Tuning a minibinder against a bacterial hydrogenase maturation protease

The starting design is an 89-residue minibinder that lays its strands and loops across a largely helical patch of a bacterial hydrogenase maturation protease.

Target sequence: MTGLEEELIGRLKGKRFGVVGIGNVIKGDDGAGCLVVERLGNGFPMPVVDCAEVPENYGGWVERRELEAVVYVDAVDFGGEPGEVRIIPLEKMMESATSTHNLSLHYMIRFLKEEWAGDALMVGIQPVSMEIGAEACEEVAAGAERLAGILRKAAG

Starting binder: GEPIRIRSDDAIVRSDTREVRAPVTVLAARDVEDGRIRVFIEFADPVDLAGQAMTTLTIETEAGTLTVTGVDRVRQIDDRVLFASATIR

A model of the two together, with the target as the first chain:
């Protein structure tokens, strides 16, 4: 069991948690979060939403579902190997524009923590390319599949 | 609707009774769940606007002016970040 898997299981298992996939499927690896949502499928027992590129519009979605945790999934350039999956600490979300969505998520997570006792996580998948017209590369797709597998185990 | 994401080095933020000129970062969006407008404003320096009556919030930047009327919820998240929300009208 990897360190990532152990941490995610430890933070999510036994809790009602939601998954918010972020990204744009027509921009190559920027679709990584959306791909995780797709891989989880309709049978996943926890709330799941693909918010496209607009996580800002989904704060109420999170608040209204009686969640004990929320997992945001996005492509994040944290200097890892292609398709590597990592929990992104809140303080690192402010360091650079490594994802076009990091700034919005930072404020949303801070707001959630003011009034909500649940756990909010940002999980990044390391991209290679976000150019229009490309599908996600094989490494990113494998990372998405691994993350989906961990989330299924956490939900079981 | 598409969210508004603005960084400004010189914005004017006005409430019903106060005006603050400061660098800001603004995030504004319409929530899909309840249709409310939600606005986050981070100021460069500590500012406390949440303790005052506020029904209108205006943010003037070089990228344009955002005006939110019908504000009915305001929170100071920390000493630099204001959250406001409003019913759409």
């Amino acid at each position: 069991m990897t360190g990532l898997e152990e941490e995610l299981i430890g933070r999510l298992k036994g809790k009602r948690f939601g998954v918010v996939g972020i990204g744009n499927v027509i921009k190559g690896d920027d679709g990584a979060g959306c791909l995780v949502v797709e891989r989880l499928g309709n049978g996943f027992p926890m709330p799941v939403v693909d918010c496209a590129e607009v996580p800002e519009n989904y704060g109420g979605w999170v608040e209204r579902r009686e969640l004990e945790a929320v997992v945001y999934v996005d492509a994040v350039d944290f200097g890892g190997e292609p398709g590597e999956v990592r929990i992104i600490p809140l303080e690192k979300m402010m360091e650079s524009a490594t994802s076009t969505h990091n700034l919005s998520l930072h404020y949303m997570i801070r707001f959630l923590k003011e009034e909500w006792a649940g756990d909010a996580l940002m999980v990044g998948i390391q991209p290679v390319s976000m150019e229009i017209g490309a599908e996600a590369c094989e490494e990113v797709a494998a990372g998405a599949e691994r993350l989906a597998g961990i989330l299924r185990k956490a939900a079981g | 609707g598409e969210p508004i994401r603005i960084r400004s080095d010189d914005a004017i933020v006005r409430s019903d009774t106060r005006e603050v000129r400061a660098p800001v970062t603004v995030l504004a969006a319409r929530d899909v769940e309840d249709g409310r407008i939600r606005v986050f404003i981070e100021f460069a320096d500590p500012v406390d606007l949440a303790g005052q009556a506020m029904t209108t919030l205006t943010i003037e930047t070089e990228a344009g002016t955002l005006t939110v009327t019908g504000v009915d919820r305001v929170r100071q998240i920390d000493d630099r970040v204001l959250f406001a929300s409003a019913t759409i009208r």

Binder T25, L27, F40 and E42 gather around target Y107, while binder F40, I77 and F83 cover target F111. Binder P3 and R5 meet target E56, and binder D31 and V32 hydrogen-bond to the target's backbone. Every structure and binding outcome here is computed, with nothing measured. Each mutant is made from the baseline, the best binder so far, and compared with it.

The binder bearing F to Y at position 40 is predicted to stick about as well as the baseline. The ring keeps target Y107 and F111 and also reaches M108, without evident benefit, so F stays.

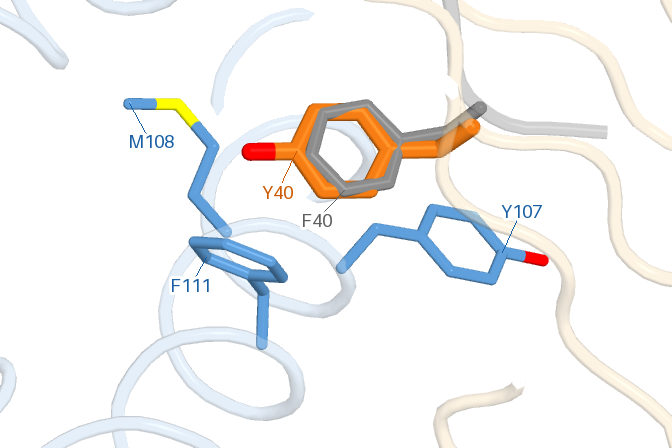
F to Y at position 40, with the old side chain gray, the new one orange, and target Y107, M108 and F111 blue. Here and below, any dashes link polar atoms that lie close in one sampled model; only those that persist from model to model count as bonds in the text.

There is reason to expect that D to N at position 31 makes binding far weaker. Binder D31 hydrogen-bonds to the backbone of target G59 and G60, whereas the mutant cannot be placed reliably. N is similar in size but neutral, which suggests that these backbone groups need a charged acceptor.

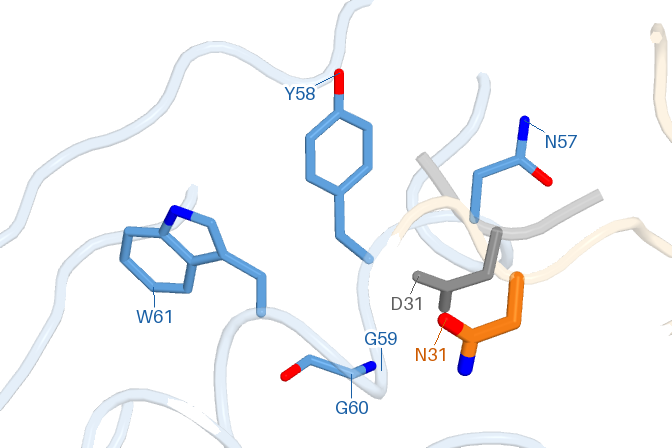
D to N at position 31, beside target G59 and G60.

With R to I at position 7, T to L at 25 and E to I at 42, predicted binding goes down. Position 7 has little contact either way. Binder L25 keeps target L103 but loses Y107, and binder I42 touches that tyrosine without the former hydrogen bond. A looser hold on the tyrosine may be the cost.

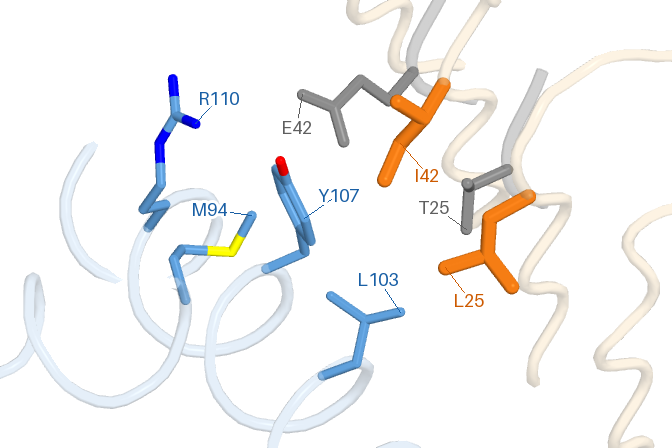
E to I at position 42 and T to L at 25, near target L103 and Y107.

Combining R to I at position 5, E to K at 42 and R to Q at 73 appears to impair modelled binding. The old residues make polar links to target E53, E56, S104, Y107 and E115. The mutant's placement is uncertain, and the loss cannot be traced to one mutation.

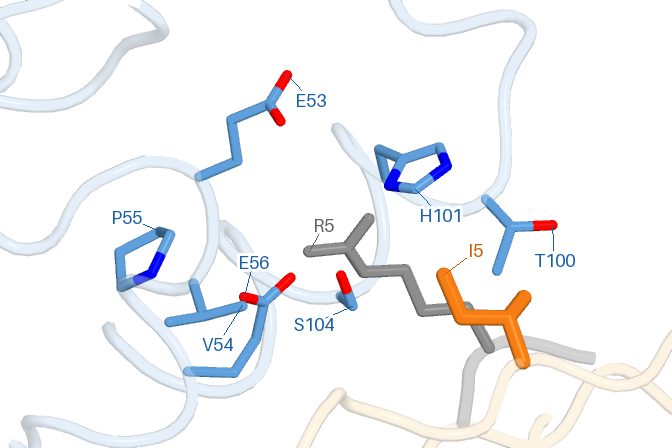
R to I at position 5, near target E53, E56 and S104.

With R to Y at position 5, T to S at 25 and D to Q at 78, binding is expected to be greatly reduced. No dependable complex emerges. Removing the charges that pair with target E56 and R110 plausibly contributes.

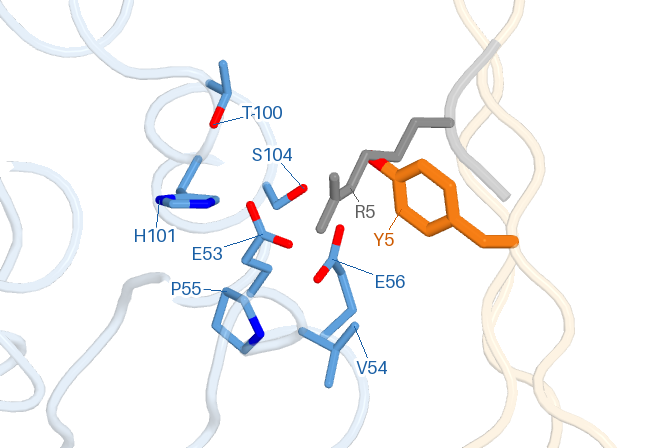
R to Y at position 5, overlaid on the baseline pose near target E53 and E56.

The binder bearing D to P at position 31 is predicted to stick far worse than the baseline, and it finds no clear seat. Like N, P lacks the carboxylate that engages target G59 and G60, and it may also distort the strand.

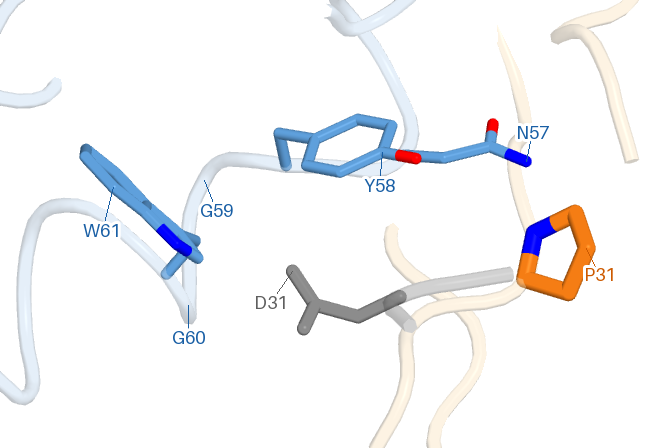
D to P at position 31, overlaid on the baseline pose beside target G59 and G60.

Together, L to Y at position 27, D to S at 31 and R to N at 38 are expected to make binding far weaker. The new contacts are uncertain. The carboxylate at 31 goes again, as does the charge paired with target E63, and a bulky ring may crowd target E56, S104 and Y107, where the leucine rests.

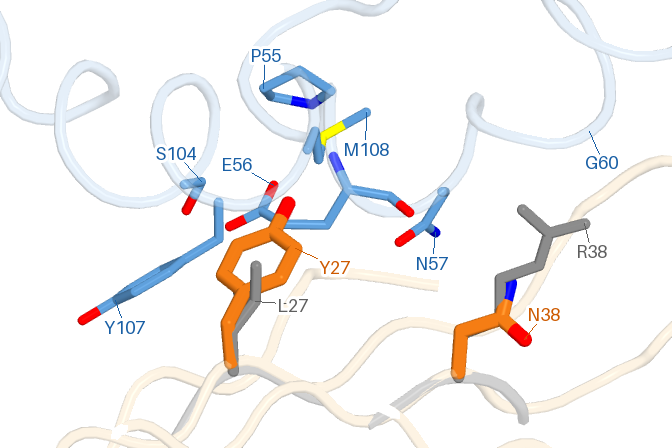
L to Y at position 27 and R to N at 38, overlaid on the baseline pose near target E56, G60 and Y107.

With V to P at position 32, R to Q at 73 and I to M at 77, computed binding drops, and the docking is unclear. In the baseline, these positions meet target N57 and Y58, E115, and R110 and F111, respectively. P has no backbone NH, so it may disrupt the backbone hydrogen bond with target N57.

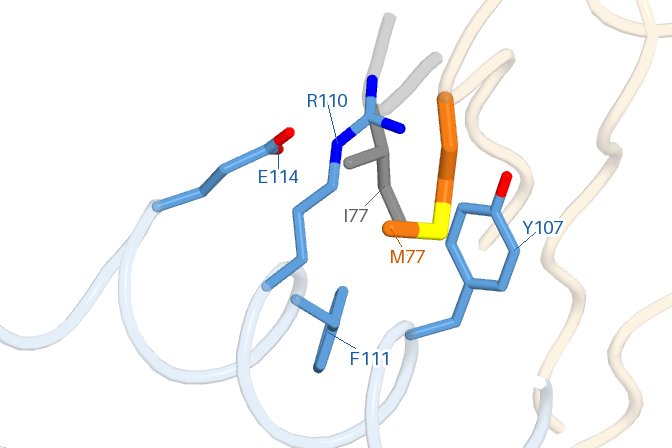
I to M at position 77, near target R110 and F111.

Changing G to M at position 1, L to A at 49 and F to L at 83 appears to have little effect on predicted binding. Binder M1 keeps the backbone hydrogen bond to target N57, position 49 has no lasting contact, and binder L83 still covers target F111. The baseline stands.

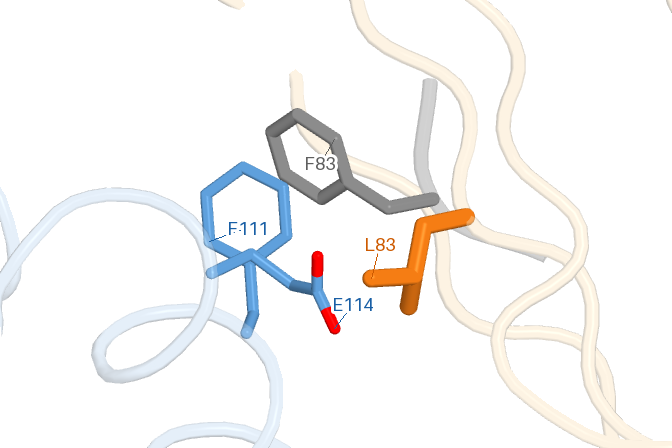
F to L at position 83, near target F111 and E114.

With L to A at position 27, E to R at 33 and R to A at 75, modelled binding is sharply reduced, leaving no trustworthy arrangement. Binder E33 pairs with target R65, so reversing its charge probably brings repulsion. The alanines also trim side chains that reach target Y107 and E115.

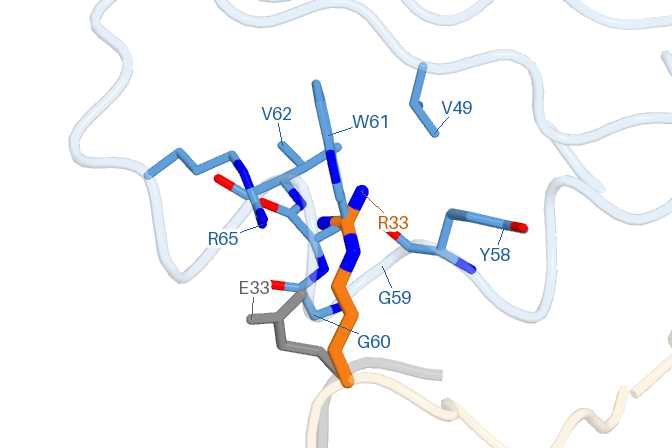
E to R at position 33, overlaid on the baseline pose near target W61 and R65.

The binder bearing P to Q at position 3 is predicted to hold on far worse than the baseline. Binder P3 rests against target V54 and E56, while the mutant has no well-defined fit. The rigid ring may both fill this spot and steady the start of the chain.

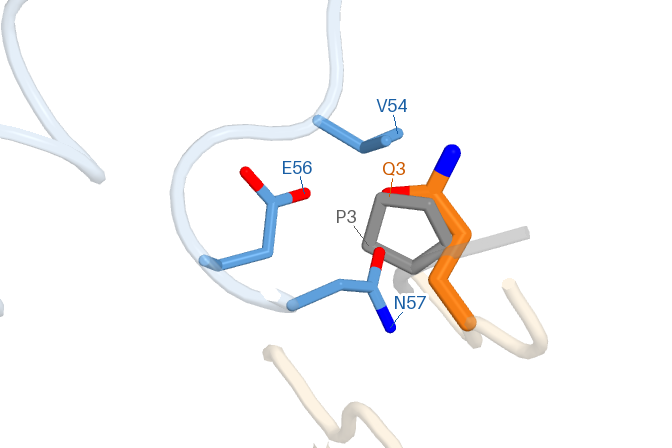
P to Q at position 3, near target V54, E56 and N57.

There is reason to expect that T to I at position 25, L to V at 27 and F to Y at 40 make binding stronger. Binder I25 retains target L103 and Y107, binder V27 releases target E56, and binder Y40 adds target M108. Since the mutation at 40 is neutral alone, the gain probably involves the others, perhaps through a better nonpolar fit around target Y107. This mutant becomes the baseline.

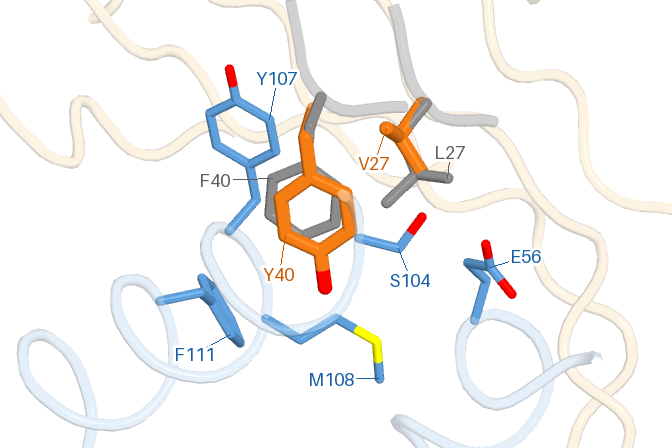
L to V at position 27 and F to Y at 40, near target E56, Y107 and M108.

With L to A at position 49, predicted binding goes up, and the mutation is kept, although it was part of a neutral trio earlier. Neither side chain touches the target consistently. Binder V27 gains target L103 and binder E33 loses target G60, but these shifts do not clearly explain the result.

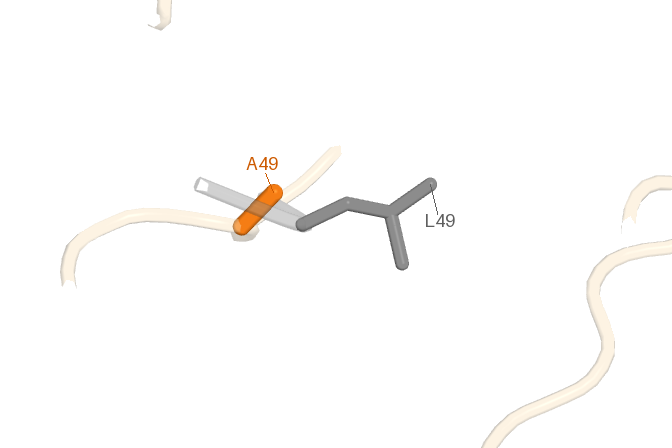
L to A at position 49, with no target residue close enough to show.

Combining G to M at position 1, R to L at 80 and S to A at 85 appears to improve computed binding, and all three join the baseline. Unlike the arginine, binder L80 settles against target Y107, R110 and F111. Binder M1 only grazes target N57, the glycine's hydrogen-bond partner, and position 85 stays out of contact. The new nonpolar packing is a likely explanation, though no mutant isolates it.

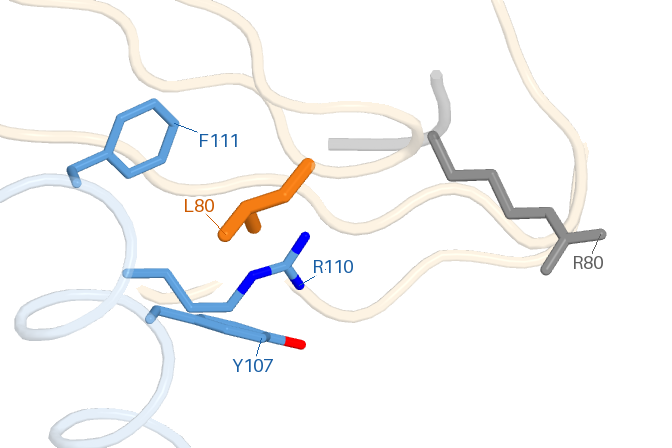
R to L at position 80, with the old binder overlaid on the new pose near target Y107, R110 and F111.

With D to N at position 31, R to M at 38 and I to Y at 77, binding is expected to be much reduced, and no convincing complex forms. The mutation at 31, already damaging alone, could suffice. Position 38 also loses the charge that pairs with target E63, and the larger ring may crowd target R110, F111 and E114.

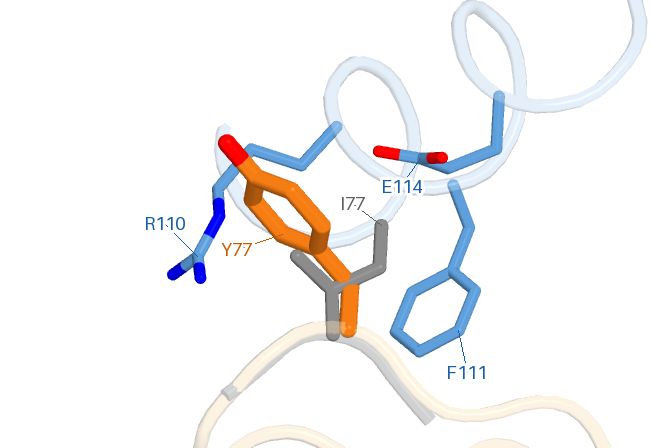
I to Y at position 77, near target R110, F111 and E114.

The binder bearing M to E at position 1 is predicted to stick worse than the baseline. A backbone hydrogen bond to target N57 returns, but binder L80 loses target Y107 and binder R75 loses its hydrogen bond to target F111. Those indirect losses may outweigh the gains.

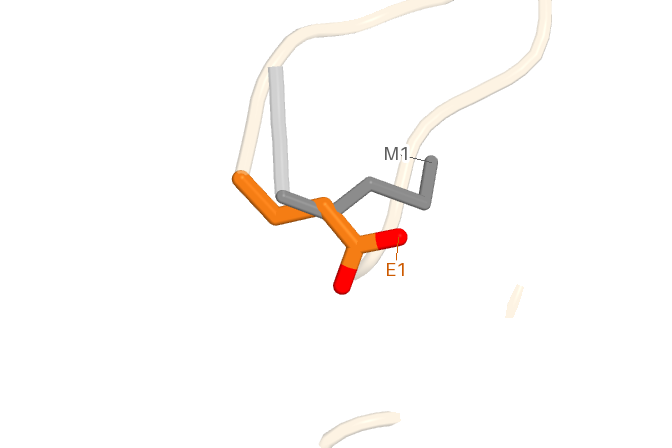
M to E at position 1, with no target residue near enough to draw.

There is reason to expect that M to P at position 54 makes binding stronger, and it is carried forward. Neither residue has a lasting target contact, so the interface offers no explanation. Proline might stiffen this binder loop.

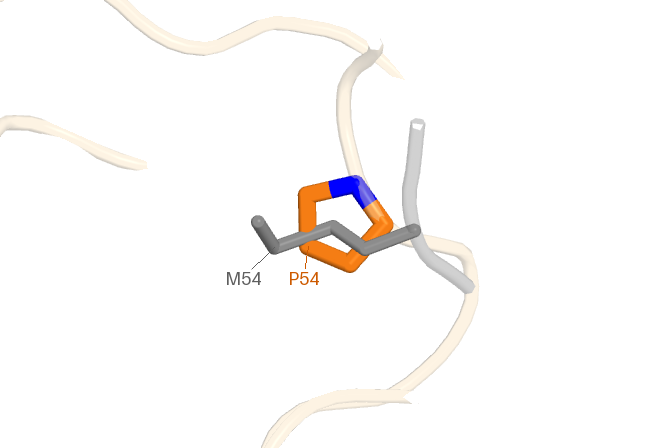
M to P at binder position 54, with no target residue within drawing range.

This mutant is the best design overall, predicted to bind far better than the start. It carries M1, I25, V27, Y40, A49, P54, L80 and A85.

Final binder: MEPIRIRSDDAIVRSDTREVRAPVIVVAARDVEDGRIRVYIEFADPVDAAGQAPTTLTIETEAGTLTVTGVDRVRQIDDLVLFAAATIR

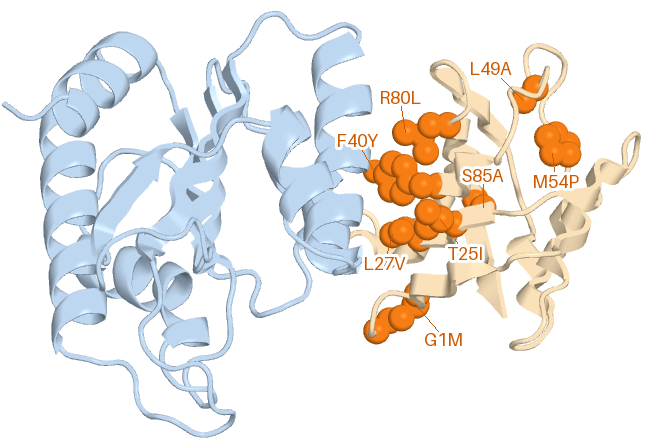
The final complex, with the target pale blue, the binder pale orange and side chains that differ from the start as orange spheres.

The predictions favor a binder that preserves its grip on the target stretch from E53 to R65. The clearest needs are a carboxylate at binder position 31, facing the backbone of target G59 and G60, and a compact proline at position 3. Combined mutants suggest, less directly, keeping binder R5, E33 and R38 opposite target E56, R65 and E63, and a backbone NH at position 32.

Around target L103, Y107 and F111, the predictions favor aliphatic side chains at binder positions 25, 27, 77 and 80, an aromatic ring at 40 and a hydrogen-bond partner at 42. Away from the interface, they prefer binder A49 and P54. They disfavor replacing binder D31 or P3, placing E at position 1, and combinations that strip or reverse the charges in the salt bridges.